# Changing a minibinder against the thioesterase YigI

Our starting design is an 83-residue minibinder that lays a sheet of five strands across the strands and neighbouring loops of its target, the medium/long-chain acyl-CoA thioesterase YigI from Alphaproteobacteria.

Here is the target: MADYLARLEEEMRRPPLHGWLRPQAIRADGSEVEVRLPFRPEFAGGTDPVFVHGGIVAALCDLTAHAAAACAAGTPVPTVTLGVDYLRAAPGVDLRAVGILRKLGRTLARVDVEIFAGDRLVALSRNTFAIPEERP

And here is the starting design: RRVRIRENAESVYDDDDELLSYSAVLLISTPRGALRPQIDIDADGDVTARLYYVGDDKDTREEVDLEEALRAAVDFIERAERD

Co-folded model of the target and the binder:
Amino acid sequence: MADYLARLEEEMRRPPLHGWLRPQAIRADGSEVEVRLPFRPEFAGGTDPVFVHGGIVAALCDLTAHAAAACAAGTPVPTVTLGVDYLRAAPGVDLRAVGILRKLGRTLARVDVEIFAGDRLVALSRNTFAIPEERP
Amino acid sequence: RRVRIRENAESVYDDDDELLSYSAVLLISTPRGALRPQIDIDADGDVTARLYYVGDDKDTREEVDLEEALRAAVDFIERAERD
């Protein structure tokens, strides 16, 4: 058994962008990952009420899905597509992202992401990654 | 007006035109909530589907087969048009 949480923690630190976003690894088990993004005012897309910018939500979708695919594949994987459905405005609170590995194929990985604010679903994404020919 | 439907699908094929991945979503929105069926086909030809219901009070997810997903979509639209 690989230490999936340690891999997720590394993926939350490794990209330089994550030094700014500061996502937190919560859990990982080879098929799912969970990431928390603490809210910061710099993430706001608006005021009165405060909500998280849709671009930040999309970034959380991408990094969560990438981590799920990369942890399962054992190597970083390039993004082929990211599609985000915004279901409701994300209030200015911490967000929880659950990445669900739908298929780890020979050449592609498919991951879905669910984004929550509290108990409410605020966004869903569909993600496709290429798998490099060689694995570690 | 009472029902809005948005759709999005993605297909990825290899160099021999064999399907590597297909994913399709409908977002069916009404004043009382939304249903988002998702259908995936992988390179092995396996079909999976799931339903997200997004309501005023709670949101749910259900893993289903294709026939159940299609029936749920039709039923949801018909109920919304009657109301």

Every structure we discuss is modelled, and every verdict on binding is a prediction drawn from those models rather than a measurement.

The surface under the binder is rich in charge. The target presents Arg102, Lys103, Arg110 and Arg126 alongside the acidic Asp85, Asp112 and Glu114. Among its nonpolar residues, Leu108 meets the binder's first two strands, while Leu87, Leu121 and Leu124 all meet the fourth. We compare each variant with the working design, meaning the best so far, which at first is the starting design.

1. We begin with Y52R. On the binder's fourth strand, Tyr52 hydrogen-bonds to the target's Glu114 and rests against that residue, Leu121 and Leu124. Our summary for Y52R is a large predicted setback. The variant finds no dependable placement on the target. Arginine could in principle pair with the glutamate, but it probably cannot replace the fit of a flat ring against the leucines.

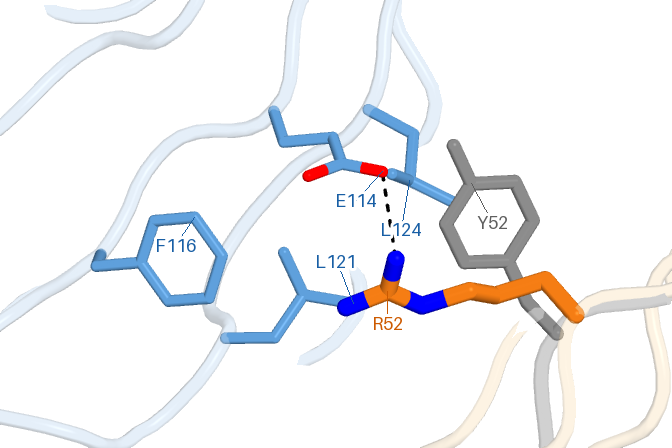
Y52R is shown with the old side chain in gray, the new one in orange, and target residues Glu114, Phe116, Leu121 and Leu124 in blue. In every panel, a dashed line is a polar contact in that particular model; the description keeps to bonds found in a majority of the models.

2. R50D reverses a charge on the same strand. The binder's Arg50 forms a salt bridge with target Asp112 while leaning on the like-charged target Arg102. What R50D does to predicted binding is weaken it. Asp50 now pairs with Arg102 but lies close to Asp112. One repulsion has replaced another, and the shorter side chain gives up the packing, which may tip the balance.

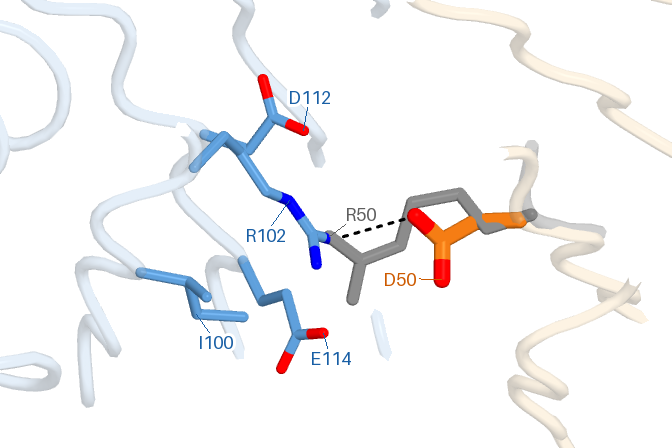
R50D is shown with target residues Ile100, Arg102, Asp112 and Glu114.

3. V25L enlarges the binder's Val25, which sits on the second strand against target Arg126. Taken alone, the V25L variant is predicted to bind less tightly than the working design. Leu25 touches the same arginine, and the small shifts elsewhere do not clearly explain the loss. Perhaps valine, with its preference for strands, suits this spot better.

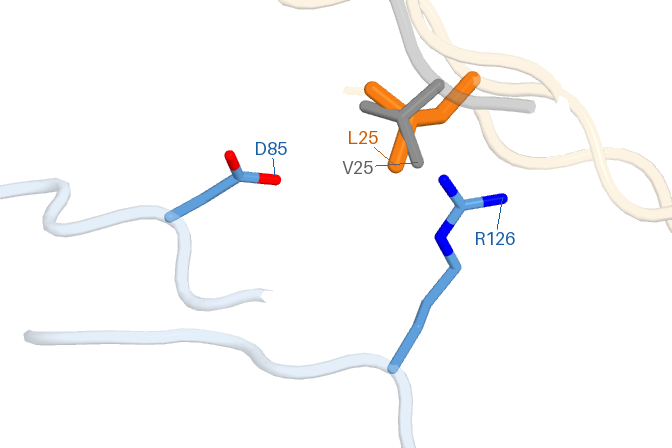
V25L is shown with target residues Asp85 and Arg126.

4. R36Q takes us to the third strand. The binder's Arg36 makes a salt bridge with target Asp85 and touches target Leu124, with the target's positive Arg126 nearby. In terms of predicted binding, R36Q is a long step backward. The modelled complex is too uncertain to supply new contacts. The pairing with Asp85 is likely worth much more than any relief from the neighbouring positive charge.

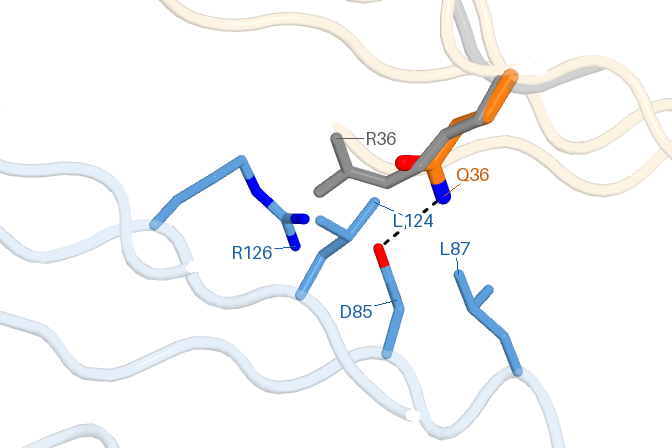
R36Q is shown with target residues Asp85, Leu87, Leu124 and Arg126.

5. Y52K puts lysine in place of the binder's Tyr52, the ring that meets the target's Glu114, Leu121 and Leu124. Under Y52K, computed binding is severely impaired. No reliable arrangement of the two proteins emerges. With both arginine and lysine faring badly, it seems that a flexible positive side chain cannot supply tyrosine's combination of packing and hydrogen bonding.

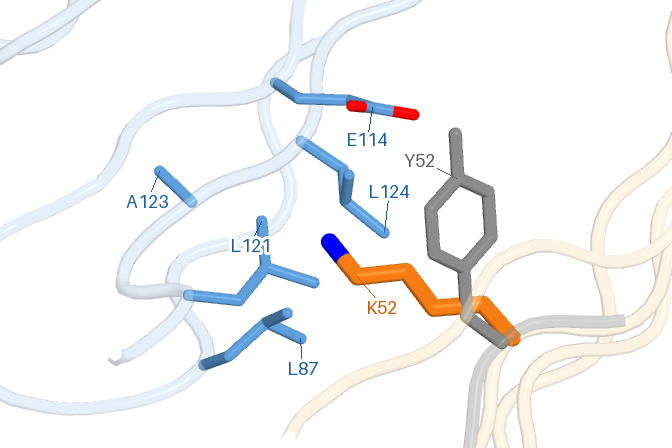
Y52K is laid onto the earlier design's pose, with target residues Leu87, Glu114, Leu121, Ala123 and Leu124.

6. R61N shortens the binder's Arg61, which reaches from the fifth strand to lie against target Glu114 in a salt bridge. The R61N form is expected to grip the target about as tightly, and we keep the arginine. Asn61 hydrogen-bonds to the same glutamate. That appears to be enough, even though the binder's Arg50 and Glu63 also lose salt bridges.

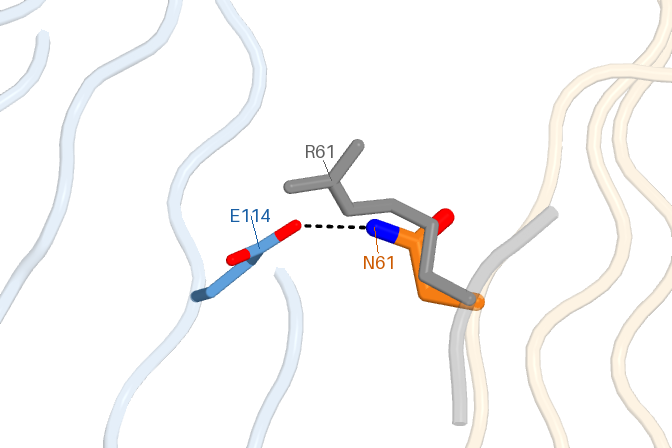
R61N is shown with target residue Glu114.

7. D40E lengthens an acid on the third strand. The binder's Asp40 pairs with target Arg110 and sits near the like-charged target Asp112. In summary, D40E is a predicted setback. Glu40 has the same neighbours, but salt bridges disappear between binder Asp44 and target Lys103, and between binder Arg50 and target Asp112. The extra length may unsettle the surrounding network of charges.

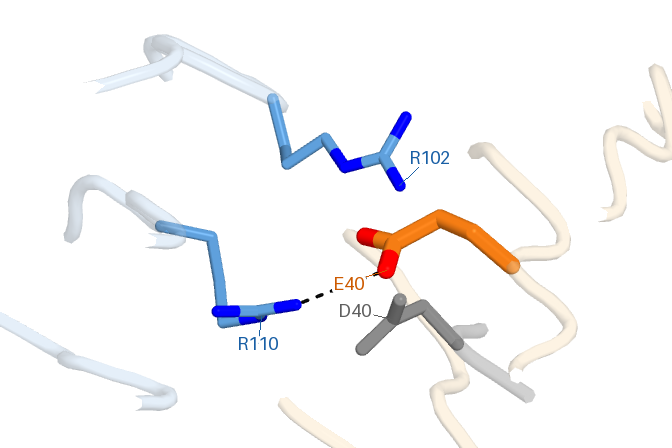
D40E is shown with target residues Arg102 and Arg110.

8. S21W changes the binder's Ser21, a second-strand residue that only grazes the target's Leu108 and Arg110. What S21W does to modelled binding is strengthen it, so Trp21 enters the working design. Its rings lie against the target's Lys103, Leu108, Arg110 and Thr128. Lysine and arginine have nonpolar stems beneath their charged tips, and the tryptophan probably covers surface that serine could not reach.

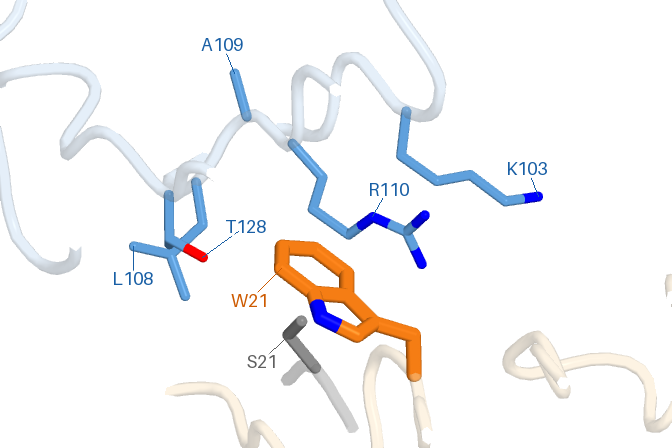
S21W is shown with target residues Lys103, Leu108, Ala109, Arg110 and Thr128.

9. S23Y lies two positions along, where the binder's Ser23 makes hydrogen bonds to target Arg126, including one involving backbone. On its own, the S23Y change is predicted to leave binding far weaker than in the working design. Tyr23 presses against the target's Arg110 and Arg126 without those bonds, and the binder's Asn8 and Gln38 each lose a contact with Arg126. The ring likely crowds a close polar fit.

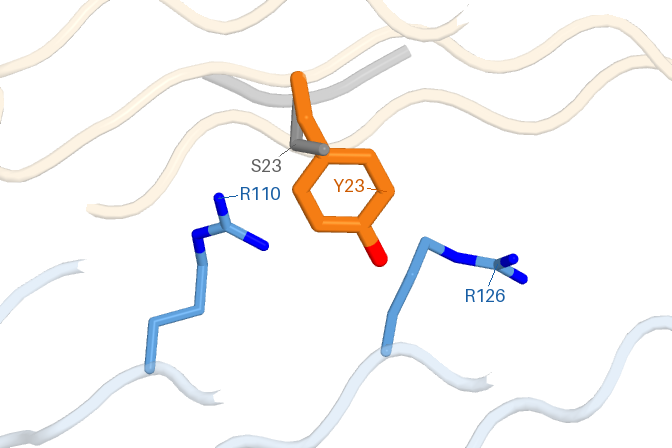
S23Y is shown with target residues Arg110 and Arg126.

10. Q38R adds a charge to the third strand, where the binder's Gln38 hydrogen-bonds to target Asp112 and rests on target Arg126. For predicted binding, Q38R is a major step back from the working design. The binder cannot be placed with any certainty. A plausible cause is repulsion from the target arginines that surround Asp112.

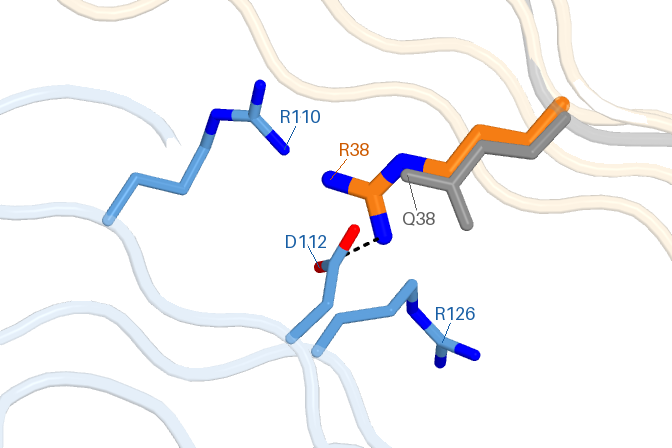
Q38R is shown with target residues Arg110, Asp112 and Arg126.

11. V12I adds one carbon to the binder's Val12, on the first strand, which at this point just brushes target Leu108. Predicted binding under V12I is improved, and we carry the change forward with S21W. Ile12 settles against the target's Leu108 and Thr128. Binder Trp21 trades those two for target Arg102, and binder Glu10 gains a salt bridge to target Arg110. Isoleucine seems to fill a little more space while keeping the branched shape that strands favor.

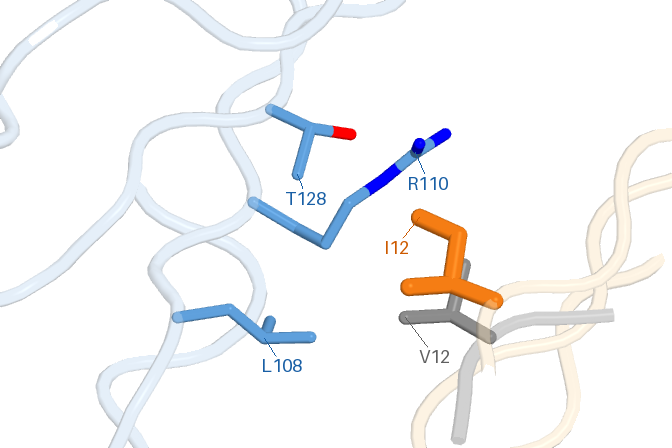
V12I is shown with target residues Leu108, Arg110 and Thr128.

12. R36Y puts a ring in place of the binder's Arg36, the partner of the target's Asp85 and Leu124. The R36Y form is computed to grip the target far less tightly. Tyr36 touches target Leu87 instead, the salt bridge is gone, and the binder's Asn8 and Ser23 lose their hydrogen bonds to target Arg126. Together with the glutamine variant, this suggests that the position needs a positive charge within reach of Asp85.

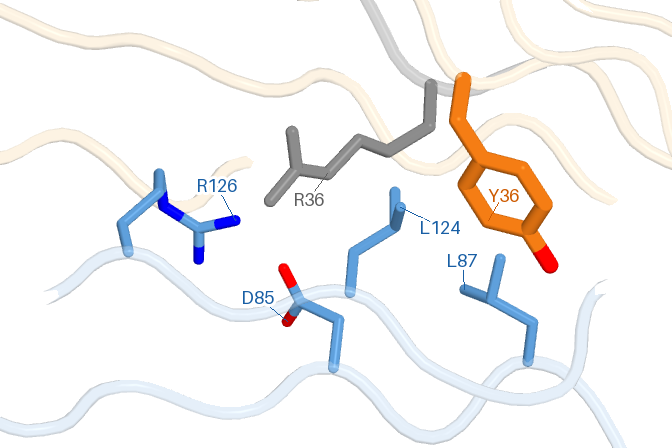
R36Y is shown with target residues Asp85, Leu87, Leu124 and Arg126.

13. L20F changes the binder's Leu20, which lies on the second strand against target Leu108. Our summary for L20F is a predicted improvement, and it joins the working design. Phe20 keeps that contact and extends over the target's Lys103, Ala109 and Arg110, while binder Asp16 gains a salt bridge to target Arg106. The broader side chain probably helps by covering more of this patch.

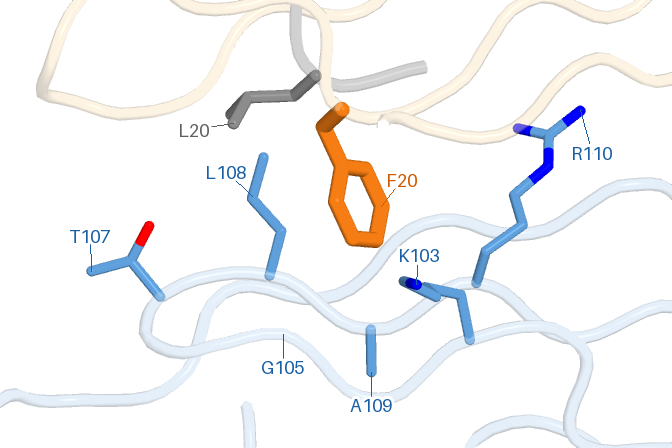
L20F is shown with target residues including Lys103, Leu108, Ala109 and Arg110.

14. Q38R now comes with Ile12 and Phe20 in the binder. Before the change, binder Gln38 still bonds to target Asp112 and touches target Arg126. What Q38R does to expected binding here is weaken it greatly. Arg38 does form a salt bridge with Asp112, but it sits close to the target's Arg102, Arg110 and Arg126, and the binder's Glu10 and Ser23 each lose a link to Arg126. The positive surroundings appear to outweigh the favorable pair.

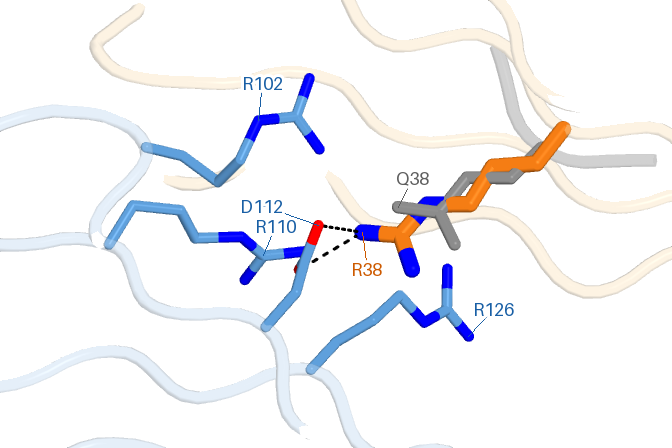
Q38R is shown with target residues Arg102, Arg110, Asp112 and Arg126.

15. T30G removes the side chain of the binder's Thr30, a second-strand residue with no lasting contact with the target. Taken alone, the T30G variant is predicted to bind about as tightly as the working design, which stays unchanged. Gly30 does not engage the target either, presumably the reason so little happens.

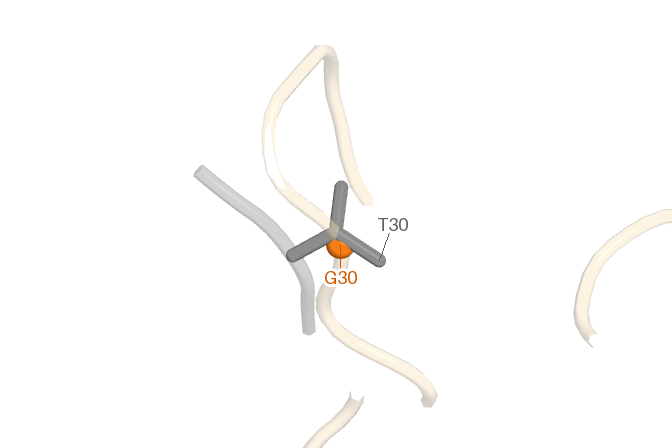
T30G is shown with no target residue near enough to be drawn.

16. S23M offers a flexible, nonpolar side chain where the binder's Ser23 hydrogen-bonds to target Arg126. In terms of computed binding, S23M is a step backward. Met23 lies against the arginine without bonding to it, and the binder's Asn8, Glu10 and Val25 lose contacts with it too. As with tyrosine, added bulk seems a poor exchange for serine's hydrogen bonds.

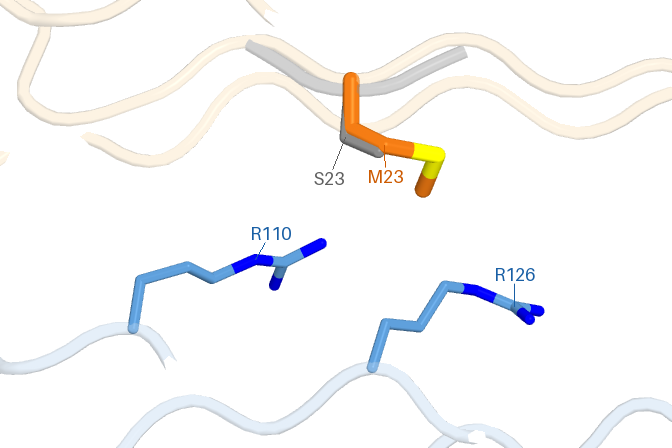
S23M is shown with target residues Arg110 and Arg126.

17. A43D places an acid in a binder loop, where Ala43 has no consistent contact with the target. Predicted binding under A43D is essentially preserved, and the change is not carried forward. Asp43 forms a salt bridge with target Lys103, while binder Asp42 loses its own. The lysine apparently just switches partners.

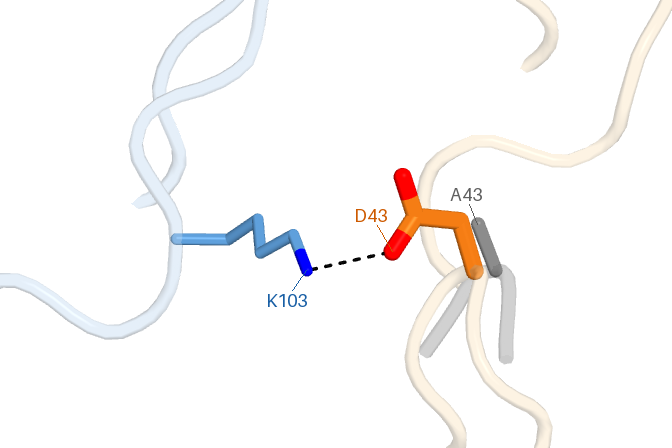
A43D is shown with target residue Lys103.

The best design overall therefore carries V12I/L20F/S21W. It is predicted to bind far better than the starting design, and its interface is modelled with confidence.

Here is its sequence: RRVRIRENAESIYDDDDELFWYSAVLLISTPRGALRPQIDIDADGDVTARLYYVGDDKDTREEVDLEEALRAAVDFIERAERD

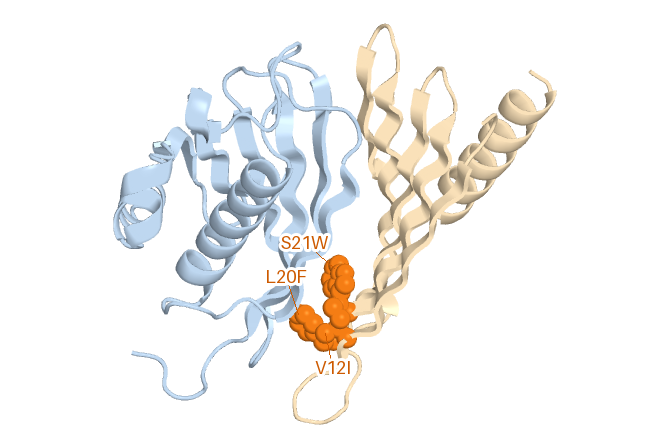
The final complex is shown with the target in pale blue, the binder in pale orange, and the side chains changed by V12I/L20F/S21W as orange spheres.

So what does this target want from a binder? The predictions favor larger nonpolar side chains over the target's Leu108 and Thr128 and along its Lys103 and Arg110. On the binder, that means isoleucine at position 12 and aromatic rings at 20 and 21, each of which helps when added in turn.

Across the charged part of the site, they favor keeping the binder's original partners: a small hydrogen-bonding Ser23 and a compact Val25 at target Arg126, a positive Arg36 at target Asp85, and a neutral, polar Gln38 at target Asp112. The binder's Tyr52 supplies a hydroxyl for the target's Glu114 and a ring for its Leu121 and Leu124. Binder positions 30, 43 and 61 tolerate the changes tried, without gain.

On the binder, the predictions advise against adding bulk at 23 or 25, lengthening the acid at 40, removing the charge at 36, or trading the ring at 52 for a positive side chain. They also discourage a new salt bridge that puts its charge beside like charges on the target, as happens with arginine at 38 and aspartate at 50.